Our target was a DUF4142 domain-containing protein from Sphingomonas, with this sequence: MSRRETGIRTSAVFLAGAFAASGLWPLAAQQAGSRQTREFVQAAAQSDTFEELEAQTVLGQSADPQIRAFAQQMIEAHMQTTAALAAATMRAGLEPPSKAMSSDQAQWLGALQSVRGPEFDRLYVRQQVLAHRSALITEQRYASGGDQLDVKLAAASATPIIASHLQMAEQMQAKFGG

We started from this 72-residue minibinder: DLDDEEARAELERLIPRDDPVAFLNLISSVNPSRLSPETLRAMIAYARRMARKSDNRDQFDAAIDIVRRALR

Structure prediction before any mutation:
């Protein structure tokens, strides 16, 4: 898609018509990365955006000190993982990902925004457990099998952070009846 | 929160369809520790089918993990 000519190094080799032209290399656009890597970078960026927007919703709606403290941690931590991912993609020469949420994530955010009171806190915590379990699987998969070193190291660094967040969310879920 | 009968009814409605969003919303609408083992196992079976069909299998694997923890 169009607006994505960013960060691409173009190398092209002209095919020479002369049969004796050996070693001629076509100039080709530098790839933004493998499909595996592009999909991971996109998913990680979307997850960070989702977590930040959910946490902002919490700070506008929840009065529970523990829920609010968790949300503040989510904003800070996911800004840090976003920055680390951005640095890794830059070092790798990759096009930065879109930060727009997936349609599923937007529906979850909308569902959260539609409720109030104790039901809000329970729904937030349930969404956070599911989202962090999903993110942990995604990060672990790329940390173990990713084909771009800088991004693989970023995934490995994010993994314990996401695991800690999941543990916190699970503890809150037990406490808030979820 | 849906009770066990309501959760089972929703799951039965989902079985003939590939509806990943509806299933994940179902998971968010229940307390798994209050569901019967039969309902939990049916949720796992559905999630496993969806994971095999879906490009977004990590969400379904996460749902399986959540439900499996309640089954223990």
């Amino acid at each position: 898609m169009s607006r994505r000519e960013t960060g691409i190094r173009t190398s092209a080799v002209f095919l020479a018509g002369a049969f004796a032209a050996s070693g001629l290399w076509p100039l080709a656009a530098q790839q933004a990365g493998s499909r595996q890597t592009r999909e991971f970078v996109q998913a990680a960026a979307q997850s960070d955006t989702f977590e930040e927007l959910e946490a902002q919703t919490v700070l506008g709606q929840s009065a529970d000190p523990q829920i609010r403290a968790f949300a503040q941690q989510m904003i800070e931590a996911h800004m840090q993982t976003t920055a680390a991912l951005a640095a890794a993609t830059m070092r790798a020469g990759l096009e930065p990902p879109s930060k727009a949420m997936s349609s599923d994530q937007a529906q979850w955010l909308g569902a959260l925004q539609s409720v109030r009171g104790p039901e809000f806190d329970r729904l937030y915590v349930r969404q956070q457990v599911l989202a962090h379990r999903s993110a942990l699987i995604t990060e672990q998969r790329y940390a173990s099998g990713g084909d771009q070193l800088d991004v693989k190291l970023a995934a490995a660094s994010a993994t314990p952070i996401i695991a800690s967040h999941l543990q916190m969310a699970e503890q809150m879920q037990a406490k808030f009846g979820g | 929160d849906l009770d066990d009968e309501e959760a089972r009814a929703e799951l039965e409605r989902l079985i003939p369809r590939d509806d990943p969003v509806a299933f994940l919303n179902l998971i968010s609408s229940v307390n798994p520790s209050r569901l019967s083992p039969e309902t939990l196992r049916a949720m796992i079976a559905y999630a496993r089918r969806m994971a095999r069909k879906s490009d977004n299998r990590d969400q379904f694997d996460a749902a399986i993990d959540i439900v499996r923890r309640a089954l223990r």

The site lay mostly on the target's helices, where Trp108, Leu130 and Ile137 offered nonpolar surface among Arg126, Arg133 and Arg141. The binder approached it mainly with its second and fourth helices. Every structure and outcome you'll meet here was computed, and none was measured in a lab. Each candidate was compared with the parent sequence, meaning the best design up to that point.

## Candidate 1: D65Q

With D65Q, predicted affinity improved. Asp65, on the binder's fourth helix, had formed a salt bridge with the target's Arg133. Glutamine traded that for a hydrogen bond and still rested against the arginine, while binder Asn56 gained a hydrogen bond to target Asp104. Perhaps the longer, neutral side chain fitted more comfortably. We carried D65Q forward.

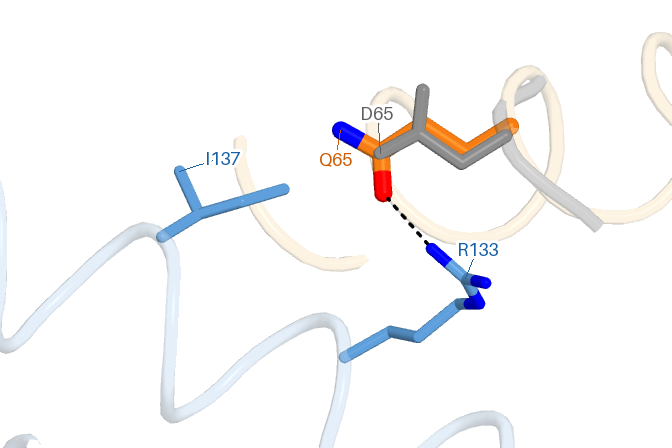
D65Q beside target Arg133 and Ile137, with the old side chain gray, the new one orange and target residues blue. Throughout, dashed lines are the polar contacts of just the one model drawn; some don't hold up in repeat predictions, and the text doesn't count them.

## Candidate 2: I27D/V30I

In silico, I27D/V30I fell far below the parent sequence. Binder Ile27, on the second helix, had made no consistent contact with the target, and Val30, in the following loop, had only grazed target Arg126 and Gly178. The variant could not be placed with confidence. A charge at 27 might have disturbed the binder's own fold, but we couldn't separate the two mutations.

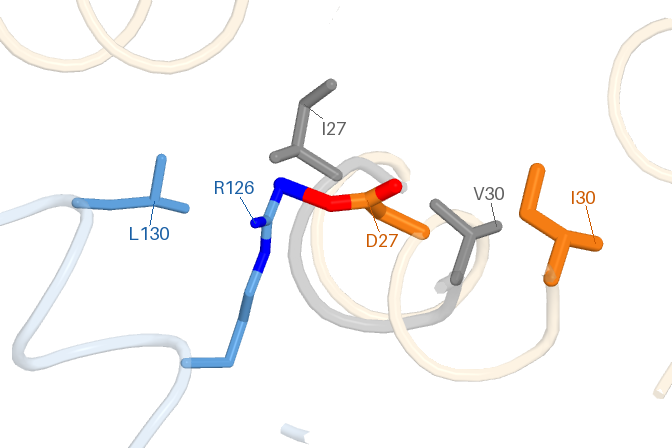
I27D/V30I with target Arg126 and Leu130.

## Candidate 3: S28L

Modelled binding rose sharply after S28L. Ser28, on the binder's second helix, had offered only a backbone hydrogen bond to target Arg126. Leucine kept that bond and nestled against the target's Trp108, Arg126, Gln127 and Leu130. It probably filled a largely nonpolar space that serine was too small to reach. Elsewhere, binder Asn31 gained a hydrogen bond to the backbone of target Gly177, and binder Val21 lost touch with target Asp104 and Gln107. S28L joined the parent sequence.

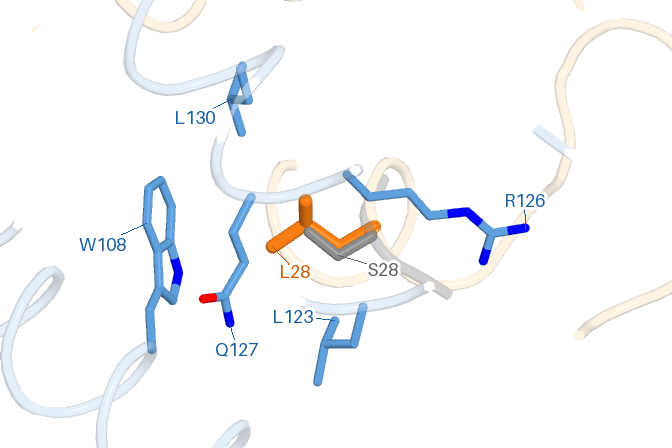
S28L among target Trp108, Leu123, Arg126, Gln127 and Leu130.

## Candidate 4: N25R

For N25R, the prediction was essentially no difference. Asn25, on the binder's second helix, had hydrogen-bonded to target Trp108, whereas arginine just brushed target Gln107. So that hydrogen bond seemed dispensable, and the parent sequence stayed as it was.

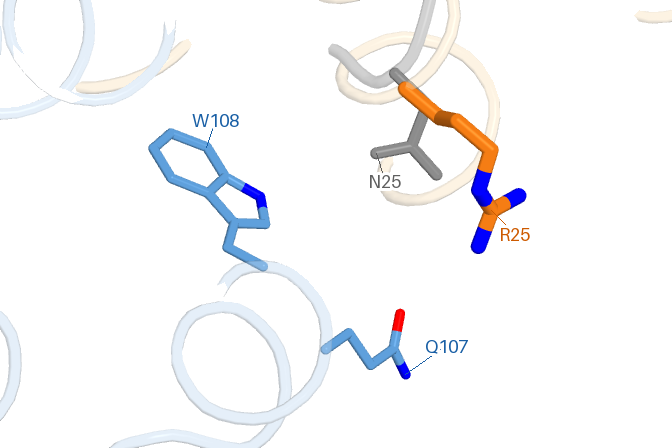
N25R near target Gln107 and Trp108.

## Candidate 5: N56M

N56M compromised predicted affinity. Asn56, in a binder loop, by now made only glancing contact with target Asp104, and methionine pressed against it. Why would more contact be worse? A greasy side chain is a poor partner for a carboxylate, and it may have displaced water without offering a hydrogen bond in return.

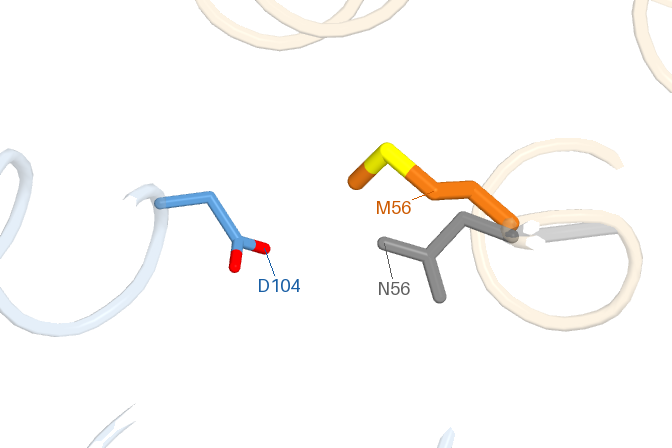
N56M beside target Asp104.

## Candidate 6: D58N

The computed affinity of D58N was on par with the parent sequence. Asp58, on the binder's fourth helix, had lain against target Ile137 and Thr138, with a hydrogen bond to Thr138 and a salt bridge to Arg141. Asparagine stayed against Ile137 and hydrogen-bonded to both Thr138 and Arg141, although binder Ile66 lost contact with target Arg133. Apparently a neutral group of similar shape could do the job. We kept the aspartate.

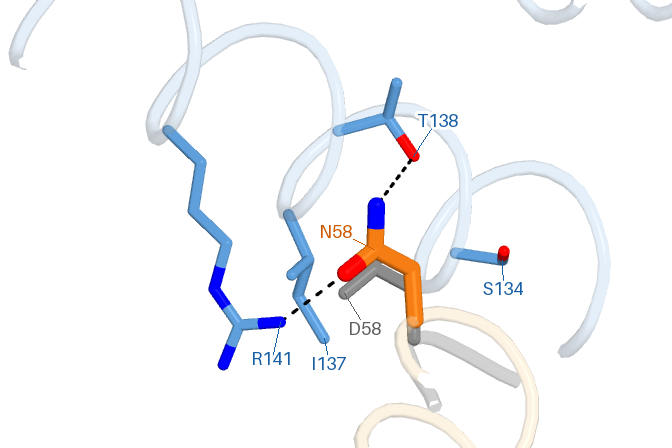
D58N with target Ser134, Ile137, Thr138 and Arg141.

## Candidate 7: I66D

After I66D, modelled binding dropped steeply. Ile66, on the binder's fourth helix, had sat against the target's Val129, Leu130 and Arg133. Aspartate still touched Leu130 and made salt bridges to Arg126 and Arg133, which sounds attractive.

But look at the rest of the binder. Leu28 lost its contact with target Leu130 and its backbone bond to Arg126, and Asp1 lost its salt bridge to that arginine. New contacts from binder Ile27 to target Arg126 and Leu130, and from Leu28 to target Leu123, did not compensate. Most likely, putting a charge into this nonpolar patch cost more than the salt bridges repaid.

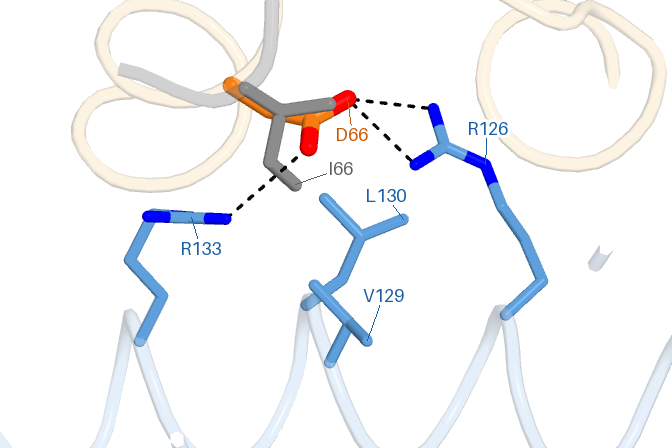
I66D among target Arg126, Val129, Leu130 and Arg133.

## Candidate 8: V30L

The predicted verdict on V30L was worse. In this binder loop, valine and leucine alike only skimmed target Arg126 and Gly178, and binder Leu24 even gained contact with target Leu130. The contacts didn't explain the decline.

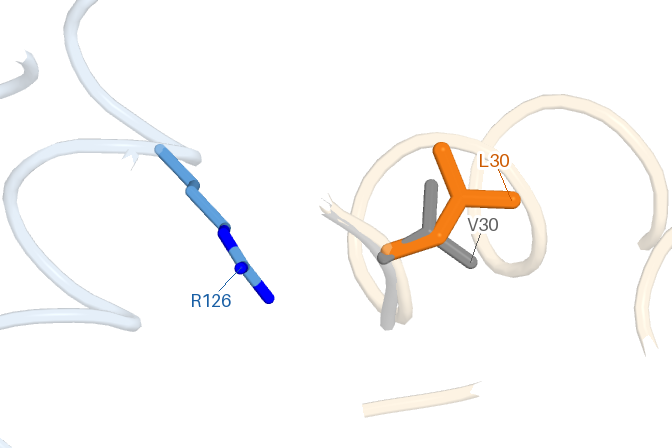
V30L near target Arg126.

## Candidate 9: R57L/Q65W

R57L/Q65W badly compromised predicted affinity. Both positions lay on the binder's fourth helix. Arg57 had been close to another positive charge, target Arg141, and leucine removed that pairing but found no lasting contact. Trp65 leaned on target Arg133 without glutamine's hydrogen bond.

Meanwhile, binder Ile66 lost contact with Arg133, and binder Arg69 moved away from it and hydrogen-bonded to target Gln173. The bulky ring may have unsettled this area, though either mutation could have been responsible.

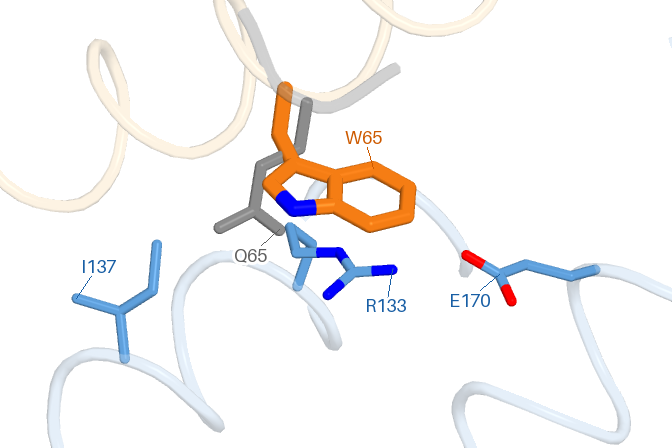
Q65W with target Arg133, Ile137 and Glu170.

## Candidate 10: L28Y/R57F

In silico, L28Y/R57F declined severely. Tyrosine replaced the binder's well-seated Leu28, and phenylalanine replaced the arginine near target Arg141. No reliable binding arrangement emerged. Tyrosine may have been too large for the space between target Trp108 and Leu130, but Phe57 remained a suspect too.

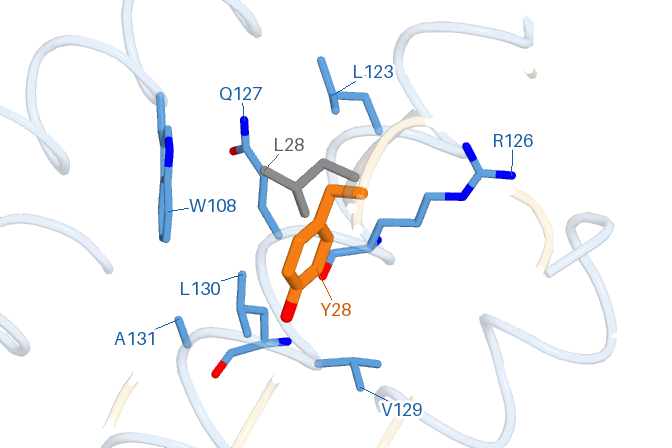
L28Y laid onto the earlier design's pose, with target Trp108, Arg126, Gln127 and Leu130.

## Candidate 11: L28R/R69I

Modelled binding went far downward with L28R/R69I, and again the complex was too uncertain to read. Arginine at binder position 28 would have brought a positive charge to a largely nonpolar spot beside target Arg126. On the fourth helix, isoleucine removed Arg69's salt bridge to target Glu170, along with its possible repulsion from target Arg133. We couldn't apportion the loss.

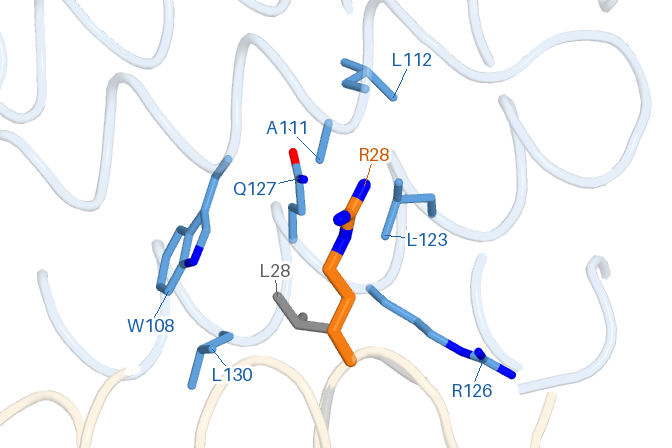
L28R laid onto the earlier design's pose, with target Trp108, Leu123, Arg126 and Leu130.

## Candidate 12: N25R/Q59N

For N25R/Q59N, the prediction came out better. Arg25 gave up asparagine's hydrogen bond to target Trp108 and held no regular contact. Gln59, on the binder's fourth helix, had been only loosely near the target's Asp104, Trp108, Leu130 and Ser134. The shorter asparagine settled against Trp108 and hydrogen-bonded to Asp104 and Ser134, with a backbone hydrogen bond to Ser134 as well.

Remember that N25R alone had made no difference on this same parent. That pointed to Q59N, whose amide probably sat at a better distance from its partners. Both mutations were carried forward.

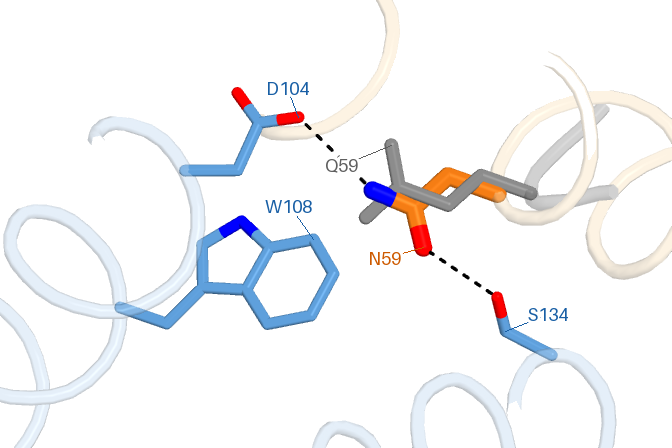
Q59N with target Asp104, Trp108 and Ser134.

## Candidate 13: V21S

V21S left predicted affinity about the same. Val21, on the binder's second helix, had rested against target Gln107, and serine instead hydrogen-bonded to target Asp104. Binder Arg25 gained a hydrogen bond to Gln107, but binder Asn59 lost its bond to Asp104 and its contact with Trp108. The gains and losses plausibly cancelled, and valine stayed.

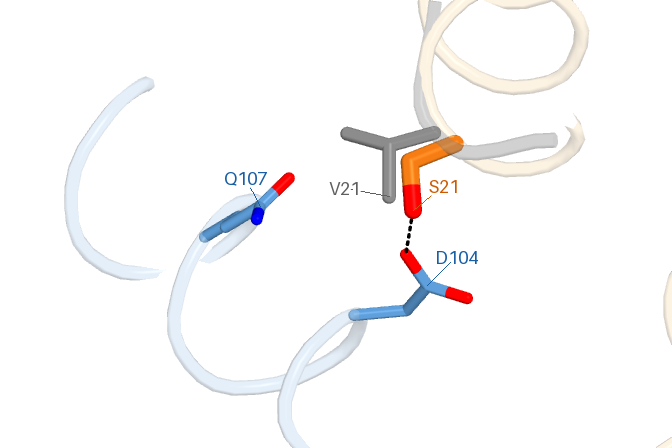
V21S near target Asp104 and Gln107.

## Candidate 14: N31D/A62L

The computed affinity of N31D/A62L was far below that of the parent sequence. Asn31, in a binder loop, had touched Gly178 at the target's C-terminus. Ala62, on the fourth helix, had fitted against target Arg133 and Ser134. The variant gave no trustworthy complex. Leucine may have crowded the helices apart, or aspartate may have been repelled by the terminal carboxylate, and neither was tested alone.

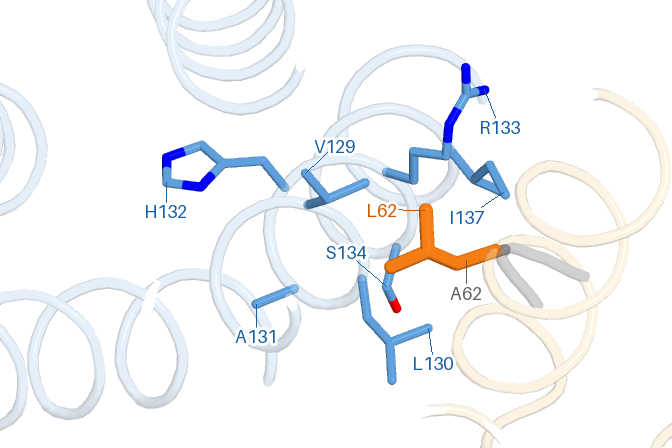
A62L laid onto the earlier design's pose, with target Leu130, Arg133, Ser134 and Ile137.

## Candidate 15: L28Q

Modelled binding plunged after L28Q. The binder took up a different position, and Gln28 merely grazed target Ala86, leaving behind leucine's contacts with Trp108, Arg126, Gln127 and Leu130. Here we had a single mutation of roughly similar size, which implicated polarity. The small serine had at least allowed the original arrangement, but a polar amide reaching into that nonpolar space apparently did not.

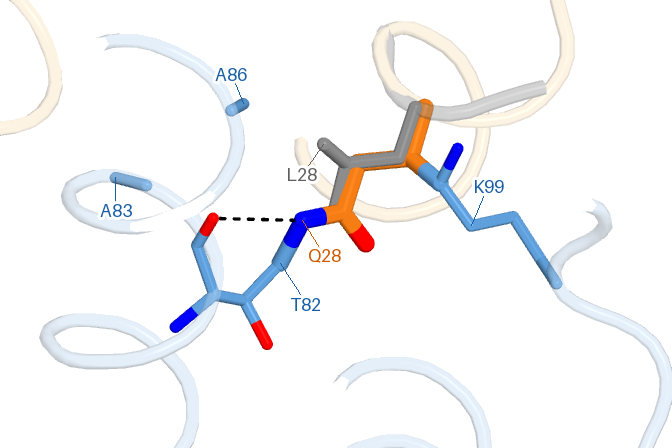
L28Q with the old binder laid onto the new pose, near target Thr82, Ala83, Ala86 and Lys99.

## Candidate 16: R69D

R69D was predicted to make little difference. Binder Arg69 had formed a salt bridge with target Glu170 while sitting near the positive Arg133. Aspartate reversed this, pairing with Arg133 while sitting near the negative Glu170. Either charge seemed to buy one attraction at the price of one repulsion, and we kept the arginine.

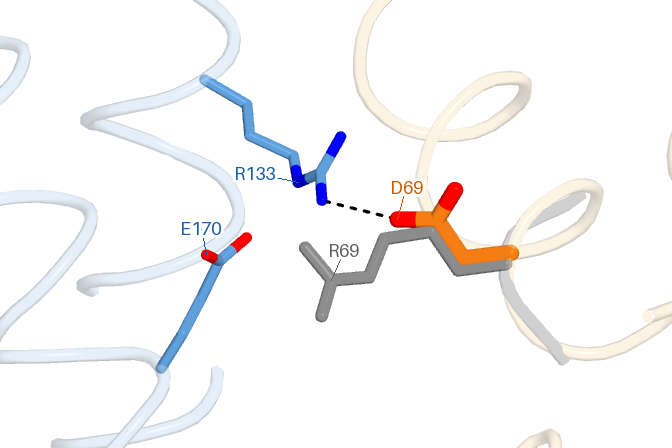
R69D with target Arg133 and Glu170.

## Candidate 17: D58Q/A63L

With D58Q/A63L, predicted affinity suffered heavily, and the binder was repositioned. Gln58 lay against the target's Glu39 and Ala43, abandoning aspartate's partners Ile137, Thr138 and Arg141. On the same binder helix, Ala63 had lightly touched target Leu130, while leucine made no stable contact.

Binder Asn59 lost target Trp108 and Asp1 lost target Arg122, as binder Leu24 met target Asp104 and binder Asp55 met target Ser102 and Ser103. Since asparagine had been tolerated at 58, lost charge alone was an unlikely cause. Added bulk at either position was more plausible.

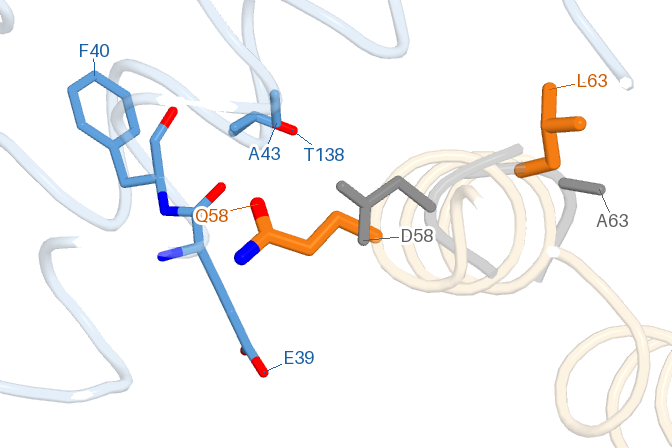
D58Q/A63L with the old binder laid onto the new pose, near target Glu39, Phe40, Ala43 and Thr138.

## What the predictions favored

The best design was candidate 12, carrying N25R/S28L/Q59N/D65Q. It had a confidently modelled interface and was predicted to bind far better than the starting design.

Here is its sequence: DLDDEEARAELERLIPRDDPVAFLRLILSVNPSRLSPETLRAMIAYARRMARKSDNRDNFDAAIQIVRRALR

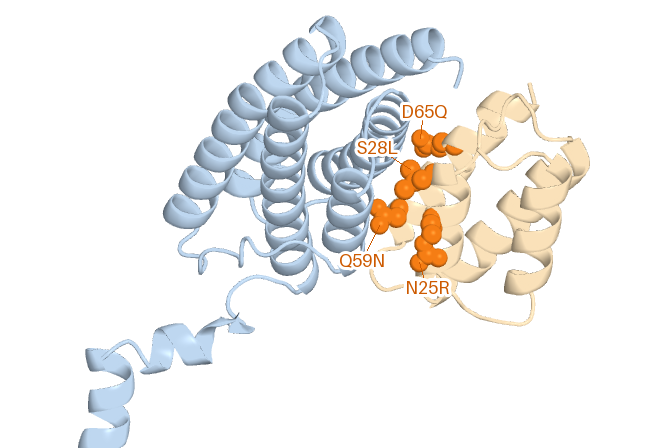
The final complex, with the target pale blue, the binder pale orange and side chains that differ from the start as orange spheres.

So what did this target want? Above all, the predictions favored aliphatic side chains around its Leu130. Binder Leu28 reached from there to Trp108, and binder Ile66 covered Val129 and the side of Arg133.

Around that center, they favored well-fitted polar groups on the binder. These were asparagine at 59 for target Asp104 and Ser134, glutamine at 65 for target Arg133, and aspartate or asparagine at 58 for target Thr138 and Arg141. Binder positions 21, 25 and 69 tolerated the alternatives tried.

The predictions argued against glutamine at 28, aspartate at 66, methionine at 56 and leucine at 30. Large side chains at 28, 62, 63 and 65 also deserved caution, though that evidence came only from paired mutations. And although the site was rich in arginine, adding salt bridges brought no predicted gain, least of all where it sacrificed nonpolar contact.